User: The target is the Na+-translocating membrane potential-generating system MpsC domain-containing protein from Cyanobacteriota.

Target sequence: MDTTPSTLLPTAGQIQRHLTQQFQRLYREQLNHATGKITCQLIDDKLLLVIEDSVTKPEQLLVQNGDAALAEQVRADLATALRPQIIQIAEEALDRDVVDILTDATLATGRTGIVIILSAPPDLRPAAKAAQA

Starting minibinder: MSDFLLNFEDLKEAFGFMLDQLLSDLDPKKQEAVLEKAAKNKEFQELVEQFKEAKAKGSPSSKVEAILTEAEIGVILDEYKKEEMQ

Here is the predicted structure of the unmutated complex.
Amino acid sequence: MDTTPSTLLPTAGQIQRHLTQQFQRLYREQLNHATGKITCQLIDDKLLLVIEDSVTKPEQLLVQNGDAALAEQVRADLATALRPQIIQIAEEALDRDVVDILTDATLATGRTGIVIILSAPPDLRPAAKAAQA
Amino acid sequence: MSDFLLNFEDLKEAFGFMLDQLLSDLDPKKQEAVLEKAAKNKEFQELVEQFKEAKAKGSPSSKVEAILTEAEIGVILDEYKKEEMQ
Repeated sequence: MDTTPSTLLPTAGQIQRHLTQQFQRLYREQLNHATGKITCQLIDDKLLLVIEDSVTKPEQLLVQNGDAALAEQVRADLATALRPQIIQIAEEALDRDVVDILTDATLATGRTGIVIILSAPPDLRPAAKAAQA
Repeated sequence: MSDFLLNFEDLKEAFGFMLDQLLSDLDPKKQEAVLEKAAKNKEFQELVEQFKEAKAKGSPSSKVEAILTEAEIGVILDEYKKEEMQ
């Protein structure tokens, strides 16, 4: 019985909101970019994010200029370069190791998808029926 | 140590993929003309130095900065490419 009492654990909703804020901050601070809505869903050992308006100004300009291949390379390189910080945010928030990250974006519609695979489902306060504080 | 100049070979070594993507449809003489014009541009020079500094640091933040800086360099090169094709 050396586990954290369940009343101290976050609910899924609390952790999803926290992660949304941390990813918004990441984009603002590292990419100088304000995203649109971030949808964040924790499903067992998987964390899913969809980031609206995720494409940076230089990427937009390259696409507008007809240099879609270079814009896509910038997107891929940014995803790779952000990976350590994405891992840190997820591991600190969920108290689990990140096993894998799958990322892609649609530059034409300005959307990024991220799937983060965790070593195990996080410990969460039950929300099914009696998740009262 | 004021002899650091932007030259064609140094730019190709630093930005080879970007230059290939942006300029490979121009013959070599036009590619050189684009790079020569860009090398005289003050903003381009500052971005190249910013890129080199970010690459040298190697932190996660600096890697992101380097990538965005390289993309901005590409936007400027694209502007000069359009001038050369007119």

Expert: All structures and outcomes here are computed, and none has experimental confirmation.

User: Binder Val64 packs against target Gln30, Ala81 and Leu82, while binder Asp78 hydrogen-bonds to target Asn65 near the like-charged Asp67. Does Val64Ile/Asp78Ile weaken predicted binding?

Expert: No, it is about equivalent, so the starting design stays. Ile64 keeps valine's partners, and Ile78 rests on Asn65. Losing a hydrogen bond may offset the relief from charge repulsion.

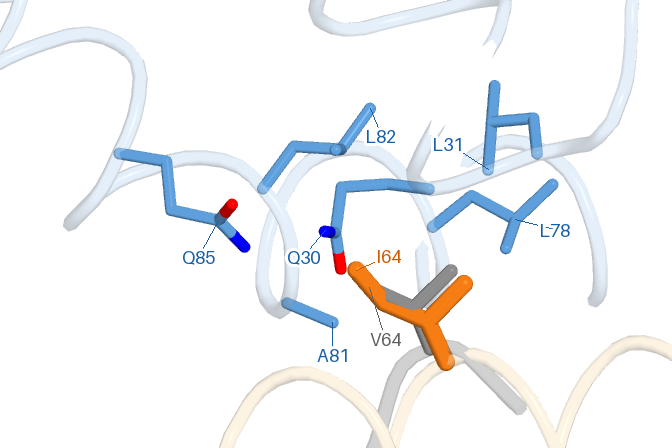
Val64Ile near target Gln30, Ala81 and Leu82, with the old side chain gray, the new one orange and target residues blue. The close-ups each come from a single predicted structure, whose polar contacts are dashed; the text goes by what most predictions agree on, which may be fewer bonds.

User: Ala71, in binder helix 4, sits against target Val74. Is Ala71Ile predicted to be a poorer binder?

Expert: Yes, far poorer. No reliable binding arrangement emerges, perhaps because the helices lie too close here for a branched side chain.

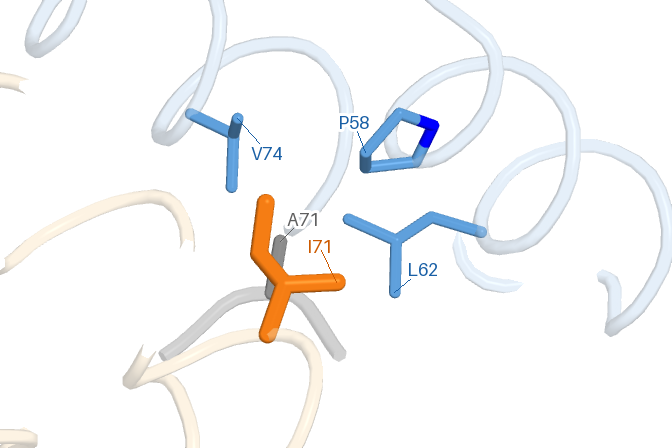
Ala71Ile beside target Pro58, Leu62 and Val74.

User: Is Ala71Pro, at that same contact, a predicted improvement?

Expert: No, it's a large step backward, again without a trustworthy complex. Proline lacks a backbone amide hydrogen and probably disrupts the helix.

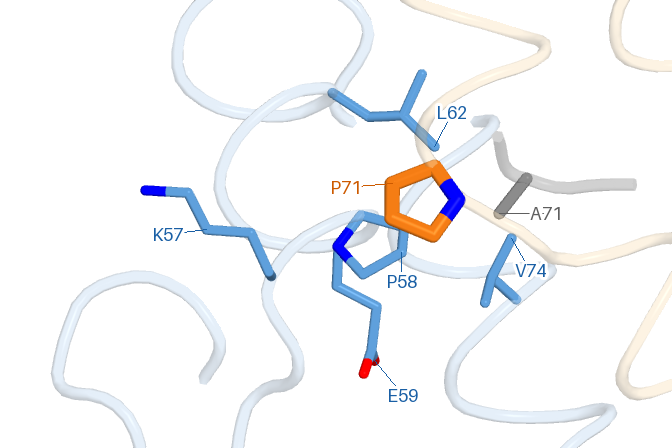
Ala71Pro overlaid on the earlier design's pose, near target Pro58 and Val74.

User: Binder Pro60 only grazes target Ala81, Pro84 and Gln85. Rate Pro60Leu: helps, hurts, or neutral?

Expert: It hurts predicted binding. Leu60 packs against Gln30, Ala81 and Gln85, but binder Ser61 and Val64 lose Gln30, and binder Phe17 loses target Leu70. Leucine may nudge the binder out of position.

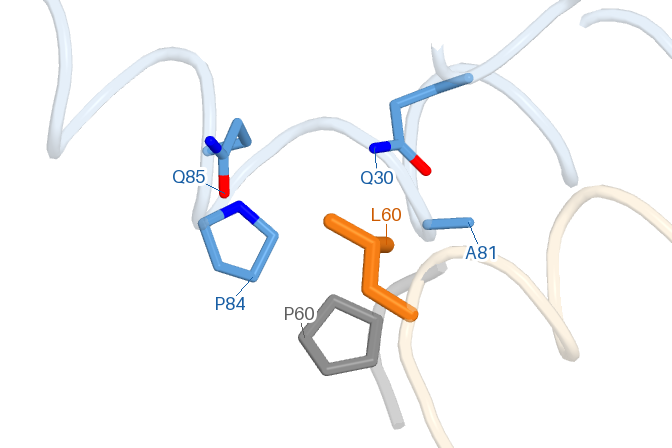
Pro60Leu among target Gln30, Ala81, Pro84 and Gln85.

User: Binder Gln21 brushes target Ala69 and Leu70, and binder Ile67 lies on target Asp77 and Leu78. Would Gln21Met/Ile67Tyr weaken modelled binding?

Expert: Yes, greatly, leaving the binder's placement uncertain. Tyrosine may crowd the target helix, though either substitution could be responsible.

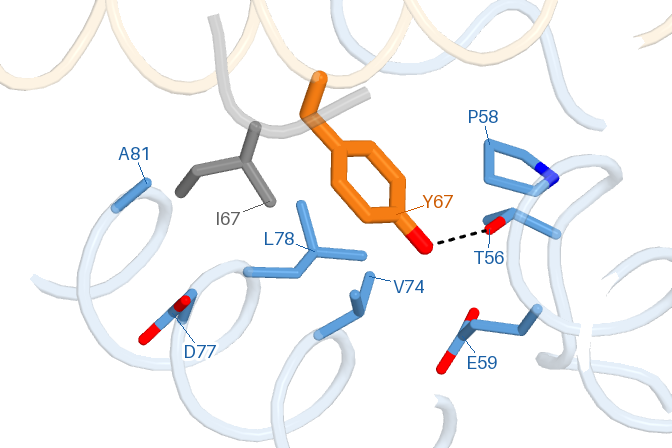
Ile67Tyr near target Val74, Asp77, Leu78 and Ala81.

User: Binder Leu68 nestles against target Leu31, Thr56 and Leu78. Is Leu68Tyr expected to bind more poorly?

Expert: Yes, much more poorly, with no convincing docked structure. This largely hydrophobic pocket probably cannot accommodate a ring with a polar hydroxyl.

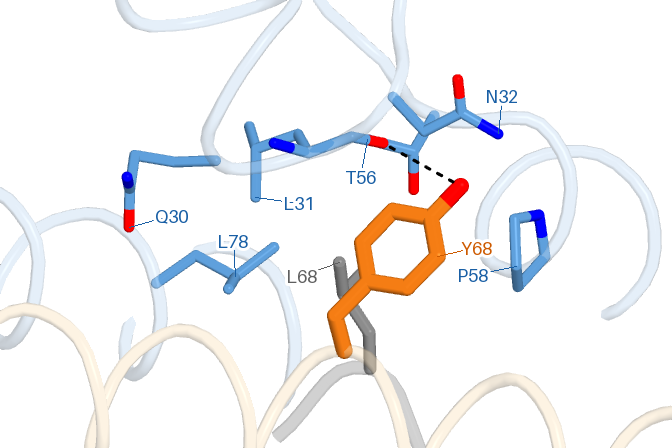
Leu68Tyr near target Leu31, Thr56 and Leu78.

User: Binder Ser61 hydrogen-bonds to target Gln30. Does Ser61Glu improve on the best design so far?

Expert: Yes, it is a predicted improvement and is carried forward. Glu61 trades the hydrogen bond for packing against Gln30 and Gln85, while binder Pro60 settles onto target Pro84. The longer polar side chain seems to suit this glutamine-lined edge.

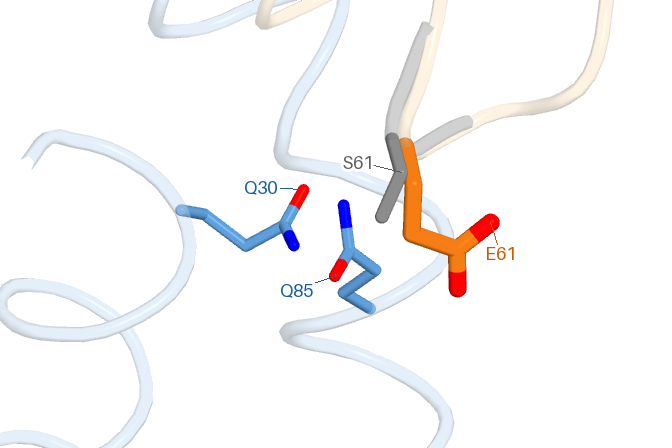
Ser61Glu with target Gln30 and Gln85.

User: Binder Thr69 has no lasting contact with the target. How does Thr69Phe rate?

Expert: Neutral in the prediction, so it is not kept. Phenylalanine finds no stable partner either, which likely explains the indifference.

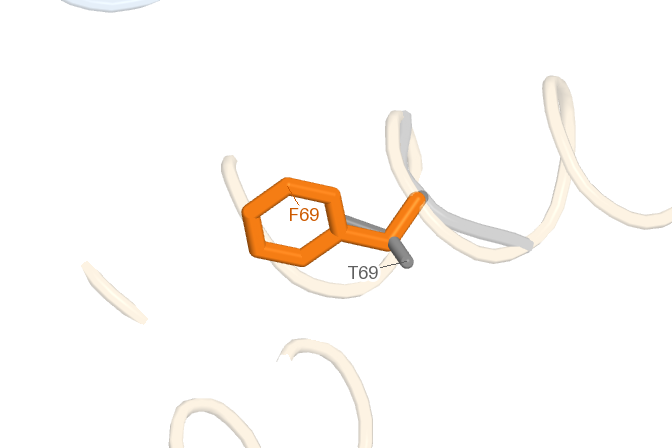
Thr69Phe, with no target residue close enough to draw.

User: Binder Asp78 still bonds to target Asn65 beside Asp67. Does Asp78Tyr make for a weaker predicted binder?

Expert: Yes, a weaker one. Tyr78 packs on Asn65 and hydrogen-bonds to its backbone, but binder Lys82 loses its contact there. The ring's bulk may cost more than removing the charge gains.

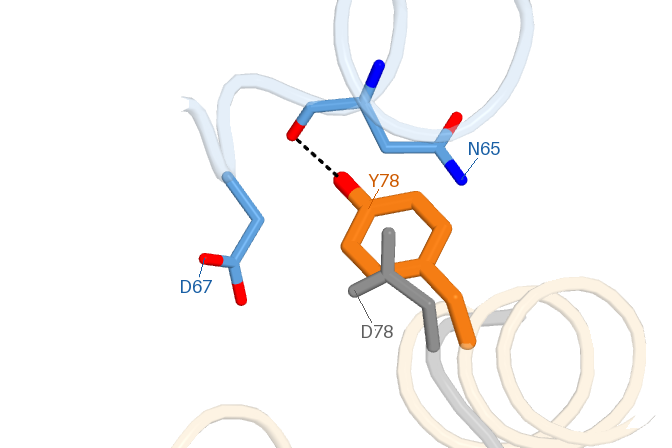
Asp78Tyr beside target Asn65 and Asp67.

User: Binder Val64 sits against target Gln30, Ala81 and Leu82. Is Val64Leu poorer than the best design so far?

Expert: Yes, its predicted binding is far poorer. Leu64 additionally reaches target Leu31 and Leu78, yet binder Pro60 loses Pro84 and Glu61 loses both glutamines. Since isoleucine appears tolerated, leucine's shape may be what unseats this end of the helix.

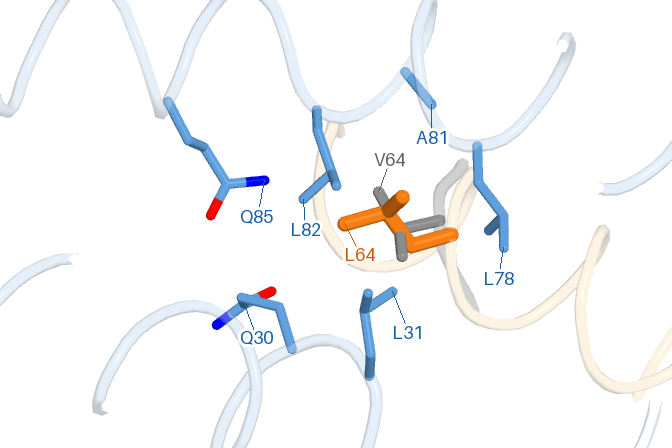
Val64Leu near target Gln30, Leu31, Leu78, Ala81 and Leu82.

User: Binder Ile67 covers target Asp77 and Leu78. Is Ile67Val an improvement?

Expert: No, it's predicted to be on par, and isoleucine stays. Valine retains the same partners, suggesting the extra carbon contributes little.

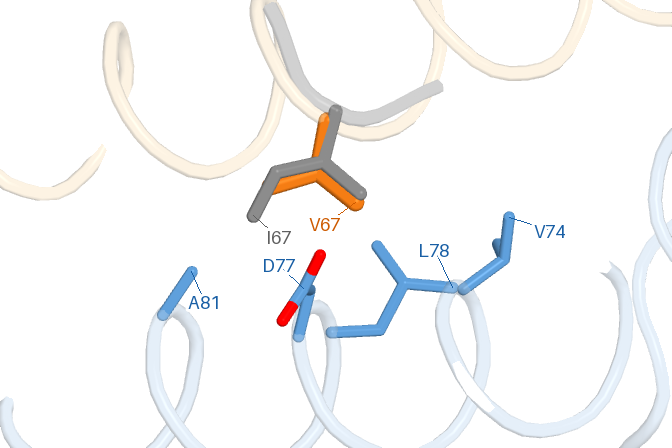
Ile67Val near target Asp77 and Leu78.

User: Binder Ala71 meets target Val74, and binder Gly74 just skims target Leu62. Does Ala71Phe/Gly74Lys help or hurt?

Expert: It hurts badly in the prediction, yielding no dependable complex. Crowding at 71 would fit the other variants there, but Lys74 may contribute too.

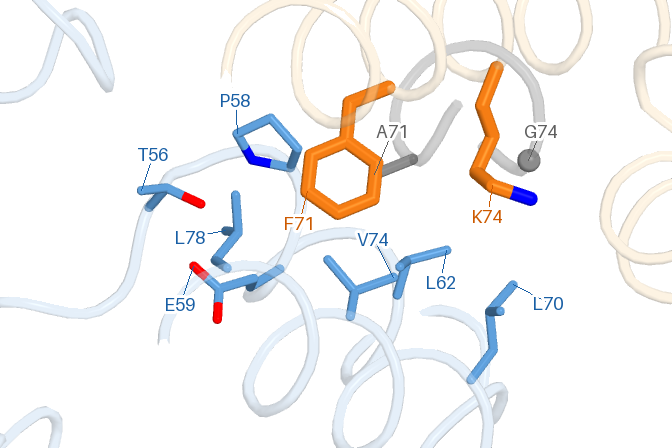
Ala71Phe/Gly74Lys near target Pro58, Leu62 and Val74.

User: Phe17, in binder helix 1, leans on target Leu70 and Gln73. Might Phe17Lys weaken binding?

Expert: Predicted binding is equivalent, so the best design so far stands. Lys17 makes no persistent contact, implying that the aromatic packing is dispensable.

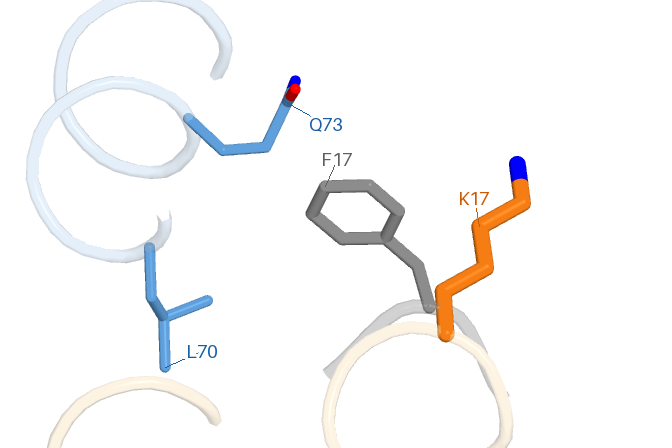
Phe17Lys near target Leu70 and Gln73.

User: Binder Lys63 lightly touches target Ala81. Is Lys63Trp a poorer binder?

Expert: Yes, it is predicted to be far poorer, with no well-defined placement. Tryptophan may be too bulky, but such a faint original contact explains little.

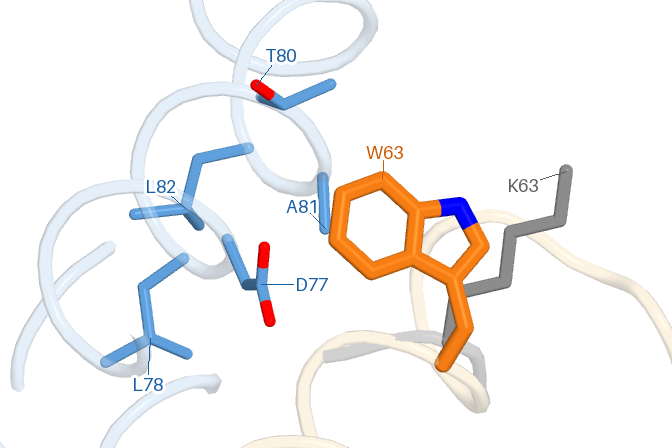
Lys63Trp overlaid on the earlier design's pose, near target Asp77, Thr80 and Ala81.

User: Binder Phe17 contacts target Leu70 and Gln73, and binder Asp78 bonds to target Asn65 near Asp67. Is Phe17Lys/Asp78Ser an improvement?

Expert: Yes, predicted binding improves, and both substitutions join Ser61Glu. Lys17 touches Gln73, and Ser78 hydrogen-bonds to Asn65 and Asp67. Binder Lys81 gains a salt bridge to Asp67, while binder Gln21 packs on target Ala69 and bonds to its backbone.

Phe17Lys alone is neutral, which points to Asp78Ser or the combination. Serine plausibly removes the repulsion while staying small and able to hydrogen-bond, which neither isoleucine nor tyrosine fully manages.

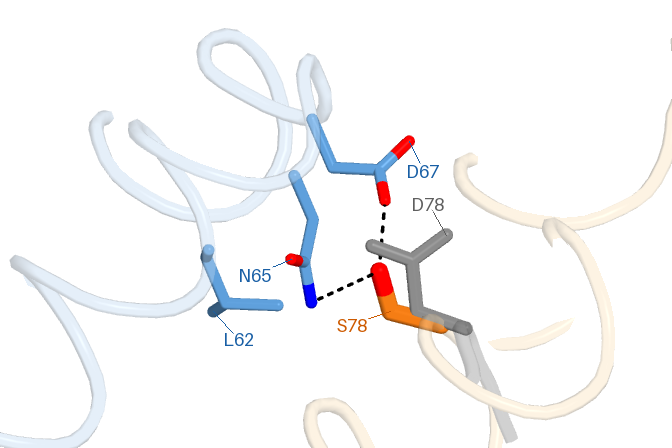
Asp78Ser beside target Leu62, Asn65 and Asp67.

User: Binder Val64 rests on target Gln30, Ala81 and Leu82, while binder Glu79 scarcely reaches target Asn65. How would you rate Val64Tyr/Glu79Leu?

Expert: It hurts modelled binding. Tyr64 adds contact with target Leu31 and hydrogen bonds to Gln85 and the Ala81 backbone, while Leu79 remains peripheral. Binder Glu61 loses Gln30, echoing Val64Leu, although the two substitutions' effects cannot be separated.

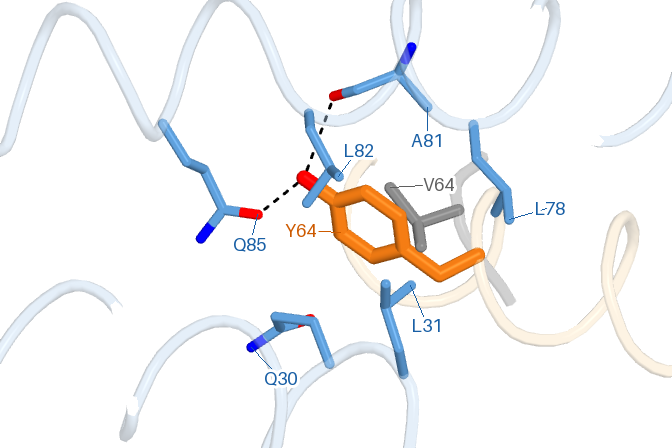
Val64Tyr near target Gln30, Leu31, Ala81, Leu82 and Gln85.

User: Binder Lys12 has no regular target partner, and binder Lys82 packs against target Asn65. Does Lys12Arg/Lys82Leu weaken predicted binding?

Expert: No, it is just equivalent and is not kept. Arg12 stays unengaged, and Leu82 maintains the Asn65 contact. Binder Lys17 loses Gln73, Gln21 its packing on Ala69, and Ser78 its bond to Asp67, so the contacts don't explain the tie.

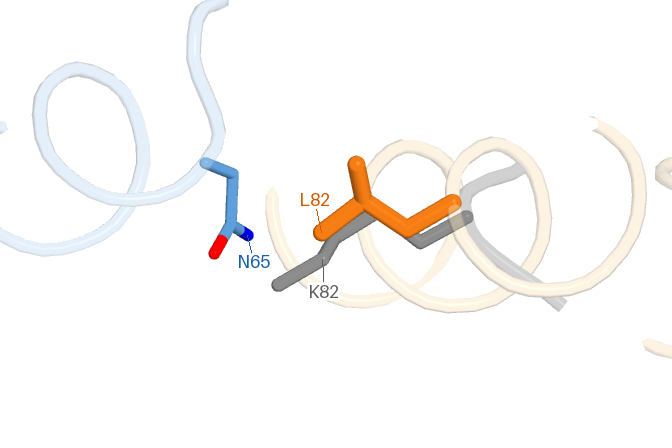
Lys82Leu beside target Asn65.

User: Which design is best overall?

Expert: The one carrying Phe17Lys/Ser61Glu/Asp78Ser, which has a confidently modelled interface and is predicted to bind far better than the start.

Final sequence: MSDFLLNFEDLKEAFGKMLDQLLSDLDPKKQEAVLEKAAKNKEFQELVEQFKEAKAKGSPESKVEAILTEAEIGVILSEYKKEEMQ

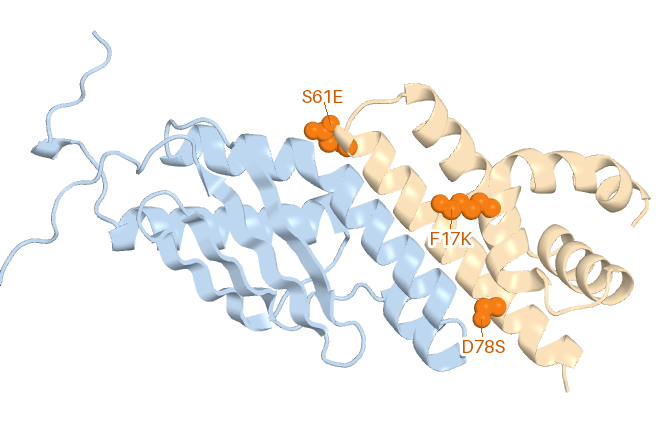
The final complex, with the target pale blue, the binder pale orange and side chains that differ from the start as orange spheres.

User: What does this target want from a binder?

Expert: The predictions favor a close-fitting helix 4 with compact nonpolar side chains: valine or possibly isoleucine at 64, isoleucine or valine at 67, leucine at 68 and alanine at 71. These cover target Leu31, Val74, Leu78, Ala81 and Leu82. Binder Val75 also packs on target Pro58, Leu61 and Leu62, and Met18 and Leu22 on target Leu70, though these positions are untested.

At the edges, they favor polar side chains: Glu61 against target Gln30 and Gln85, and a small, uncharged hydrogen-bond donor at 78 facing target Asn65 and Asp67, with binder Lys81 supplying the opposite charge. Position 17 needs no aromatic ring.

They disfavor proline at 71, leucine at 60 or 64, and bulkier residues at 63, 68, 71 and 78. Extra contacts at one position are a poor bargain when they cost the neighboring residues theirs.